# Side-chain swaps in a minibinder against the methyltransferase RsmD

The surface covered by the binder ran from an exposed strand edge, across several loops, to a largely nonpolar patch formed by a helix and neighbouring strands. It belonged to RsmD, the bacterial 16S rRNA (guanine(966)-N(2))-methyltransferase.

Target sequence: MRITAGEFKGRRLTPPSDRRVRATTEKVREAWFNILAPAITGARVLDLFAGSGVLGLEALSRGAHHVDFVELSDKSIGTIRANIAVLGVKPRTQLYRGDALRFAQRLAEGAYDVALADPPYTTDQAVRLLEVFRRCTFARVLSIEHRASLDCPGDETRRYGDVALTFCYGSWHG

Starting 69-residue minibinder: DNEVDFDSDDLVVVKRVEKSPAERRRRRRRLLKQMKRYMKLAKEAEDDEEFKEELKIIFRIIYFFLSNL

Here is the predicted structure of the unmutated complex.
Amino acid sequence: MRITAGEFKGRRLTPPSDRRVRATTEKVREAWFNILAPAITGARVLDLFAGSGVLGLEALSRGAHHVDFVELSDKSIGTIRANIAVLGVKPRTQLYRGDALRFAQRLAEGAYDVALADPPYTTDQAVRLLEVFRRCTFARVLSIEHRASLDCPGDETRRYGDVALTFCYGSWHG
Amino acid sequence: DNEVDFDSDDLVVVKRVEKSPAERRRRRRRLLKQMKRYMKLAKEAEDDEEFKEELKIIFRIIYFFLSNL
């Protein structure tokens, strides 16, 4: 698993330790951040359902100022900490251990410039996160990876085979 | 260290961090420069329908961020 662009391009990260956790492919992640590029430089970024932390670390590599990671699993938190250490980015990070939806419910409007989510495909977490966002737009843009077959009614959706990326803007609730 | 366990019912409020006028001006300049670059790329890639769909979202993001600085 490698960073695709920016300061840490080509650096290898420890993959998710839980084999049931699906990692976003390098190709989809590259497309994702190419679209987000205008929002990433200097941004405060939230990585919900962080897993290995690859989304947040990709954002840091591409010029994000700071990333908050939210992750429930102790194994995944250990992986995130290891990857932070390998890249030497600890001062630009904060880890929150806990449930991503509960964390999002406590956020203030506009807390982040960009929020990223890659929830487990076997749950309704993507749709529930969008519902939380509609009640309080905690980011200028929220982007969620989900199964292409899932109806995730955000503002824009791009399909990449079996997965899709949905984008939701802070002042728009589609 | 930099880890917080918020599911133990600790109150964690992540507040909006206000940016200085200089930081907002710098971000505006960067976004305008990016918009000009993507407009040029759009003309050069007029026959690439997949790239044009990505550009639609890219322009939406730029426009939104410029309007909400």

The binder's N-terminal strand paired with target L95 and R97, a long loop crossed target F103 and Y112, and two helices met the region around target I35 and P38. All structures and binding changes were computational predictions, not laboratory measurements. Each trial modified the baseline, the best design up to that point. Residues belong to the binder unless marked as the target's.

## Trial 1. V13F, K15R and I58M

Following V13F, K15R and I58M, the complex was predicted to be less stable. In the second helix, I58 had rested against target I35 and P38, whereas methionine kept only the I35 contact. Loop positions 13 and 15 merely grazed the target before and after. A branched side chain may have fitted position 58 better than a flexible one, although that swap was not tested alone.

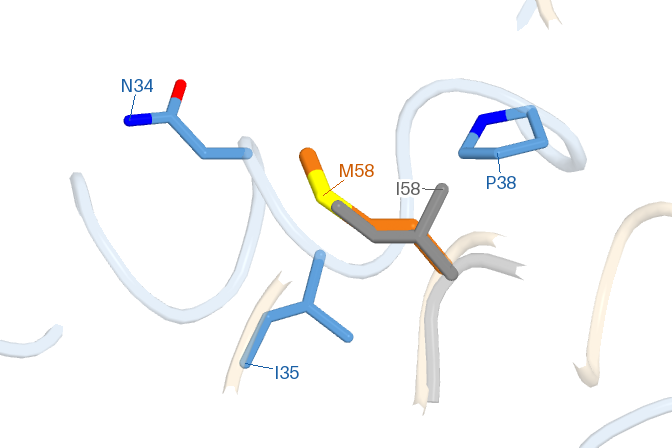
I58M beside target N34, I35 and P38, with the old side chain in gray, the new one in orange and target residues in blue. The close-ups each come from a single predicted structure, whose polar contacts are dashed; the discussion ignores those that don't recur across predictions.

## Trial 2. N2A and Q34K

The N2A/Q34K variant was modelled as binding less tightly than the baseline. N2, just ahead of the strand, had touched target K90 and hydrogen-bonded to target T93, Q94 and L95. Alanine retained only the bond from its backbone to target Q94. In the first helix, K34 still met target P38. Fraying of the strand pairing was a plausible cause, but so was the added charge.

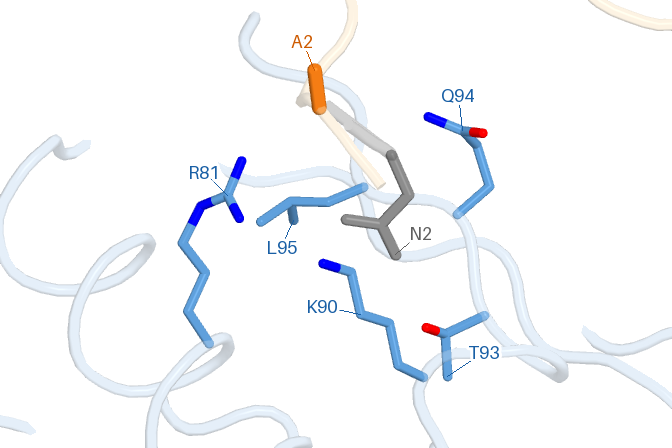
N2A with target K90, T93, Q94 and L95.

## Trial 3. R16K, R27K and I62V

Carrying R16K, R27K and I62V, the binder was expected to bind worse than the baseline. In the first helix, K27 preserved the salt bridge to target D113 but lost arginine's hydrogen bond to the target G42 backbone. Loop residue K16 still touched target G110, and V62 in the second helix still touched target P38. Either the missing bond or valine's smaller nonpolar surface could have contributed.

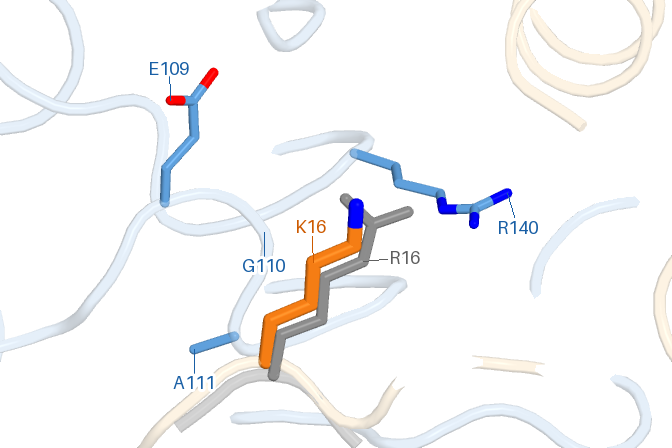
R16K near target E109, G110, A111 and R140.

## Trial 4. D10N, E54D and N68L

The computed reading of D10N, E54D and N68L was a probable gain in affinity, and all three entered the baseline. In the second helix, the shorter D54 kept the contact with target I35 and the salt bridge to target R158, and added a hydrogen bond to target Y160. L68 lay against target R140, replacing a backbone hydrogen bond with packing, while loop position 10 lost its bond to target R106. The helix swaps seemed the likelier contributors, but their effects could not be separated.

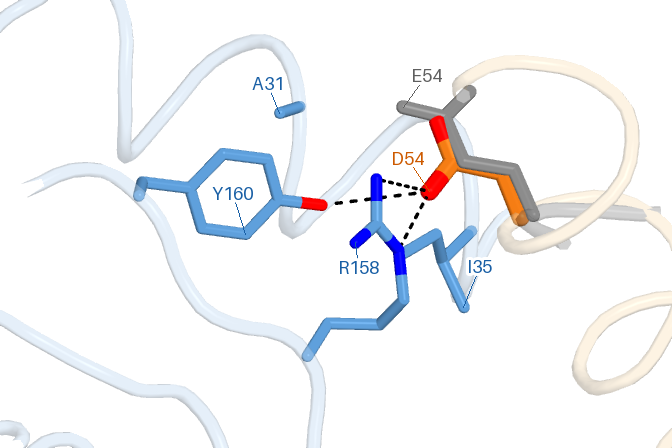
E54D with target I35, R158 and Y160.

## Trial 5. E3K and R16K

When E3K and R16K were introduced, the predicted verdict was essentially no change, and neither was kept. K3 still touched target L95, but a salt bridge with target R81 became a meeting of like charges. K16 retained target G110 while leaving target W172 and the positive charge of target R140. The strand's salt bridge therefore appeared dispensable, though a new one between E50 and target R158 may have compensated.

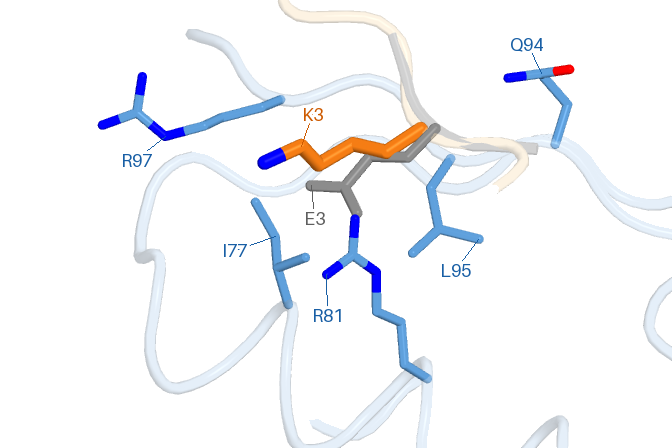
E3K with target I77, R81, L95 and R97.

## Trial 6. N2S, E3K and V14T

In the N2S/E3K/V14T variant, modelled binding was about as strong as in the baseline, which was retained. S2 lost the contacts with target K90 and T93 but, unlike alanine, preserved backbone pairing with target L95, perhaps the more important interaction. K3 shifted toward target I77 and R97. In the loop, T14 kept target A111 and released target L107 and Y112, at no evident net cost.

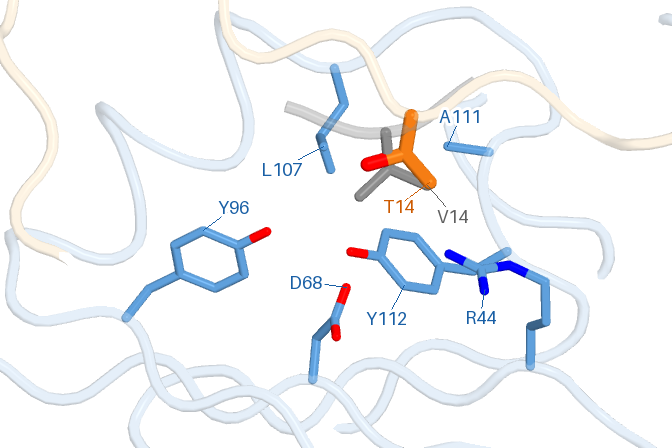
V14T among target L107, A111 and Y112.

## Trial 7. I57L and F65M

Following I57L and F65M, both in the second helix, the computed complex was less stable. L57 still met target I35, E156 and F167 but no longer reached target R158. M65 kept target A39 and R140 while losing target D113 and V141. Both swaps preserved hydrophobicity, suggesting that shape mattered at one or both sites.

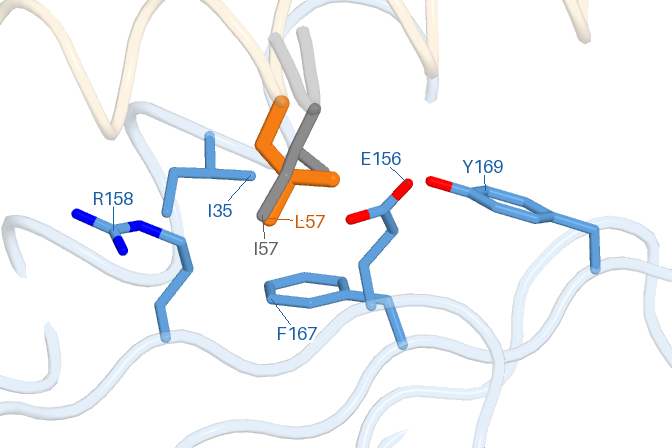
I57L with target I35, E156, R158 and F167.

## Trial 8. V12P and Q34M

The V12P/Q34M variant was predicted to bind more tightly than the baseline and replaced it. V12 had made no lasting contact, whereas proline settled against target Y96 and F103. Nearby, S8 and L11 gained contacts with target R102, although D7 lost its salt bridge to that residue. M34 covered target A37 as well as P38. Proline may have stiffened the loop against the aromatic rings, and methionine probably suited its nonpolar neighbours, but neither swap was tested separately.

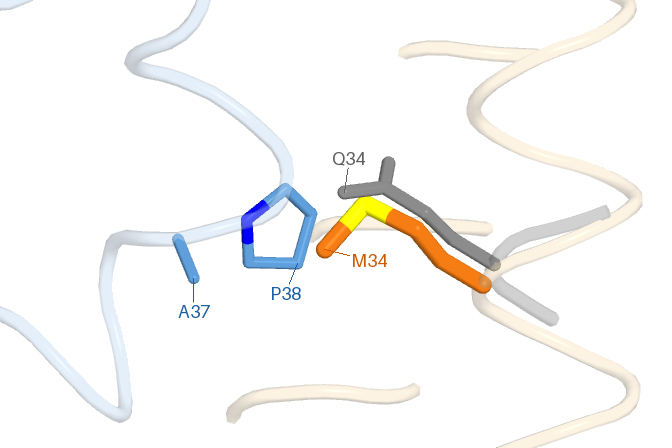
Q34M beside target A37 and P38.

## Trial 9. V13F, V14T and I62T

Carrying V13F, V14T and I62T, the binder was predicted to bind worse than the baseline. V14 had nestled against target F103, L107 and Y112, but threonine only brushed target A108, and F13 made little contact. T62 remained on target P38. Each threonine put a hydroxyl at a formerly nonpolar contact, a possible penalty, although V14T had been tolerated in trial 6 on the earlier baseline.

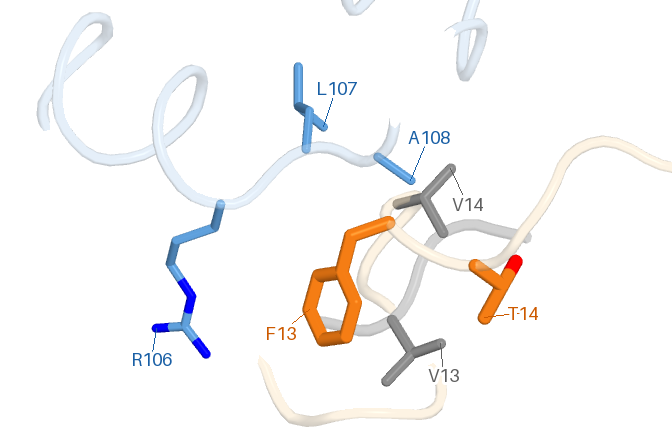
V14T and V13F near target R106, L107 and A108, with the old binder laid onto the new pose.

## Trial 10. V14F, E18D and R60F

For V14F, E18D and R60F, the prediction read as a probable loss in affinity. F14 left valine's site for target R44, perhaps because the ring was too large. In the second helix, F60 kept target Y169 but could not reproduce arginine's salt bridge to target E156. Loop position 18 stayed off the interface. F6 also lost packing against target V70, Y96 and R97, so the disturbance reached the strand.

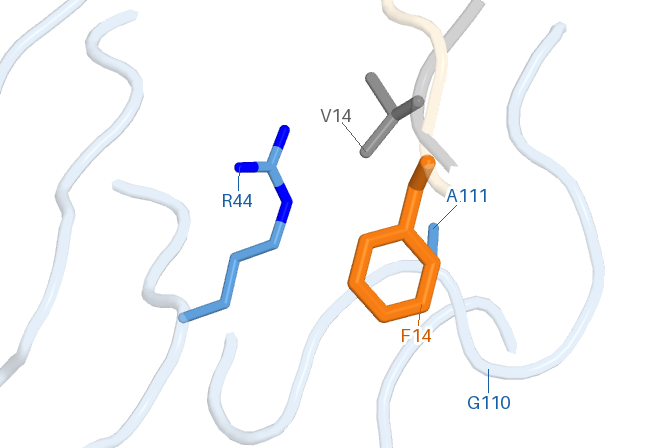
V14F near target R44, G110 and A111, with the old binder laid onto the new pose.

## Trial 11. V13F and I62T

With V13F and I62T introduced, the computed verdict was impaired binding. F13 only skimmed target R106 and A108, and T62 touched target P38 as isoleucine had. Neighbouring I61 lost its contact with target L36. A loss thus occurred even with V14 intact, consistent with a smaller, more polar residue at position 62 being a poorer partner for the target's proline ring.

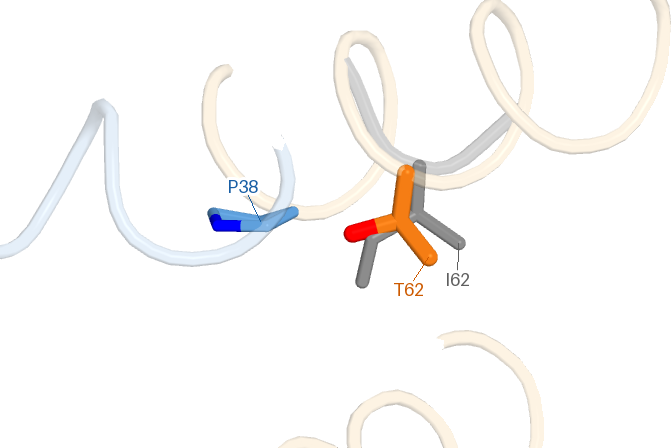
I62T beside target P38.

## Trial 12. E23R and I58M

In the E23R/I58M variant, predicted binding was weaker than in the baseline. Position 23, in the first helix, had no persistent target contact with either side chain. This time M58 retained both target I35 and P38, so contacts at the swapped sites did not explain the result. Methionine at position 58 had now appeared in two unfavorable variants, hinting at a preference for isoleucine.

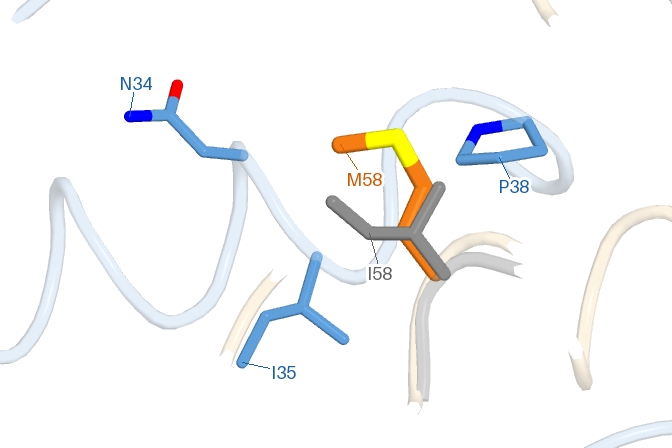
I58M with target N34, I35 and P38.

## Trial 13. N2V, D54W and F65W

Following N2V, D54W and F65W, the complex was predicted to be far less stable. The binder could not be placed reliably, so no new contacts could be assigned. Valine lacked the amide with which N2 had bonded to target T93, and tryptophan lacked the charge that had paired D54 with target R158. Two bulky rings may also have crowded the second helix's binding face, but no single swap could be blamed.

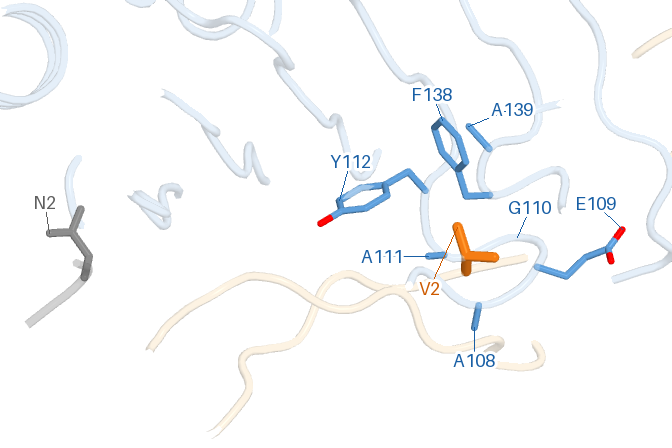
N2V with target A108 to Y112, F138 and A139, with the variant laid onto the earlier design's pose.

## Trial 14. V13F and K19Y

The V13F/K19Y variant was modelled as binding about as tightly as the baseline and was not adopted. In the loop, Y19 exchanged lysine's salt bridge to target D113 for hydrogen bonds to target D113 and R140, and removed a like charge near the latter. R27 also lost its bridge to target D113, so gains and losses may have cancelled. F13 made no lasting contact, and its apparent tolerance here pointed toward I62T as the liability in trial 11.

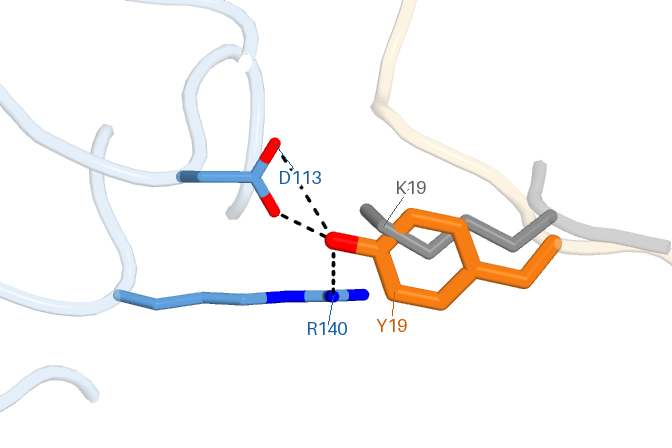
K19Y with target D113 and R140.

## Trial 15. S8G and I62T

Carrying S8G and I62T, the binder was computed to bind worse than the baseline. Glycine gave up serine's contact with target R102 and may have loosened the loop. T62 again stayed against target P38. The outcome matched the other I62T variants, leaving the cost of S8G itself uncertain.

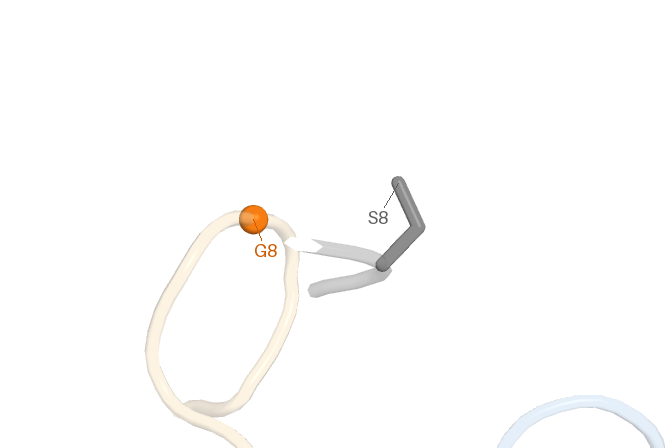
S8G with the old binder laid onto the new pose and no target residue close enough to be drawn.

## Trial 16. F6E and I62T

The modelled effect of F6E and I62T was a probable loss in affinity. The strand residue F6 had lain across target V70, Y96, R97, G98 and F103. Glutamate kept only the contact with target Y96 and the backbone bond to target R97, and V4 lost its own bond to that arginine. A carboxylate probably suited this largely nonpolar site poorly, although the accompanying I62T prevented a clean attribution.

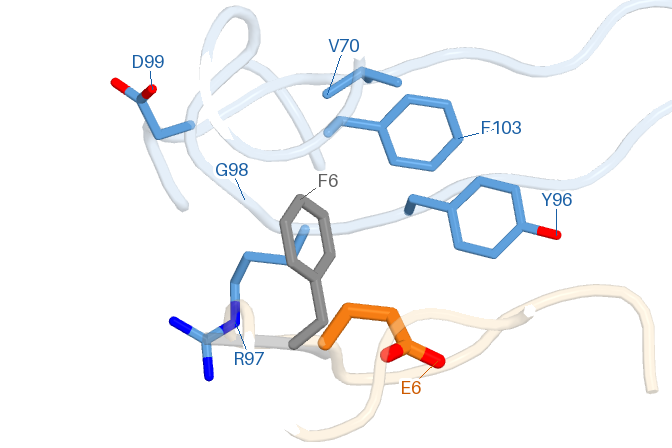
F6E among target V70, Y96, R97, G98 and F103.

## Final design and the target's preferences

The best design came from trial 8 and carried D10N, V12P, Q34M, E54D and N68L. Its predicted binding was far better than that of the starting design, and its interface was modelled with confidence.

Final sequence: DNEVDFDSDNLPVVKRVEKSPAERRRRRRRLLKMMKRYMKLAKEAEDDEEFKEDLKIIFRIIYFFLSLL

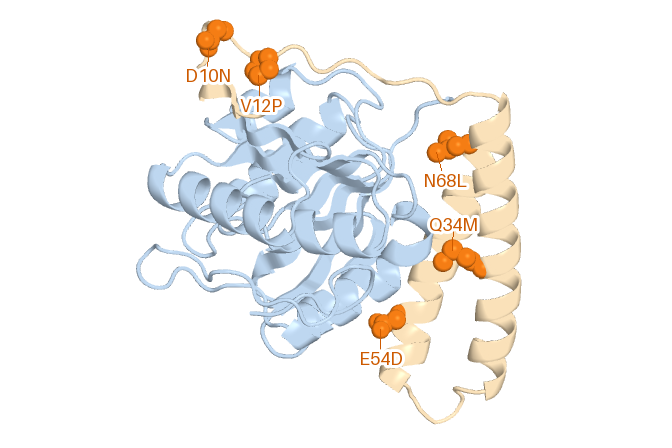
The whole final complex, with the target in pale blue, the binder in pale orange and side chains that differ from the start as orange spheres.

Along the target's strand edge, the predictions favored intact backbone pairing with target L95 and R97, with asparagine at binder position 2 and serine tolerated. The adjoining surface around target Y96, F103 and Y112 was best served by an aromatic ring at position 6 and compact nonpolar residues such as P12 and V14.

Around target I35 to A39, the favored design presented a closely fitted hydrophobic face of M34, I57, I58, I61, I62 and F65, extended by L68 against target R140. Charged partners lined the rim: R27 for target D113, R60 for target E156, and the short acid D54 for target R158 and Y160.

The predictions disfavored variants with smaller or polar residues at position 62, methionine at 58, a charge at 6, or bulkier rings at 14, 54 and 65. Even the conservative pair I57L and F65M fared worse, whereas variants with changes at positions 3 and 19 showed little net effect. Because every trial combined swaps, these single-position preferences remained inferences.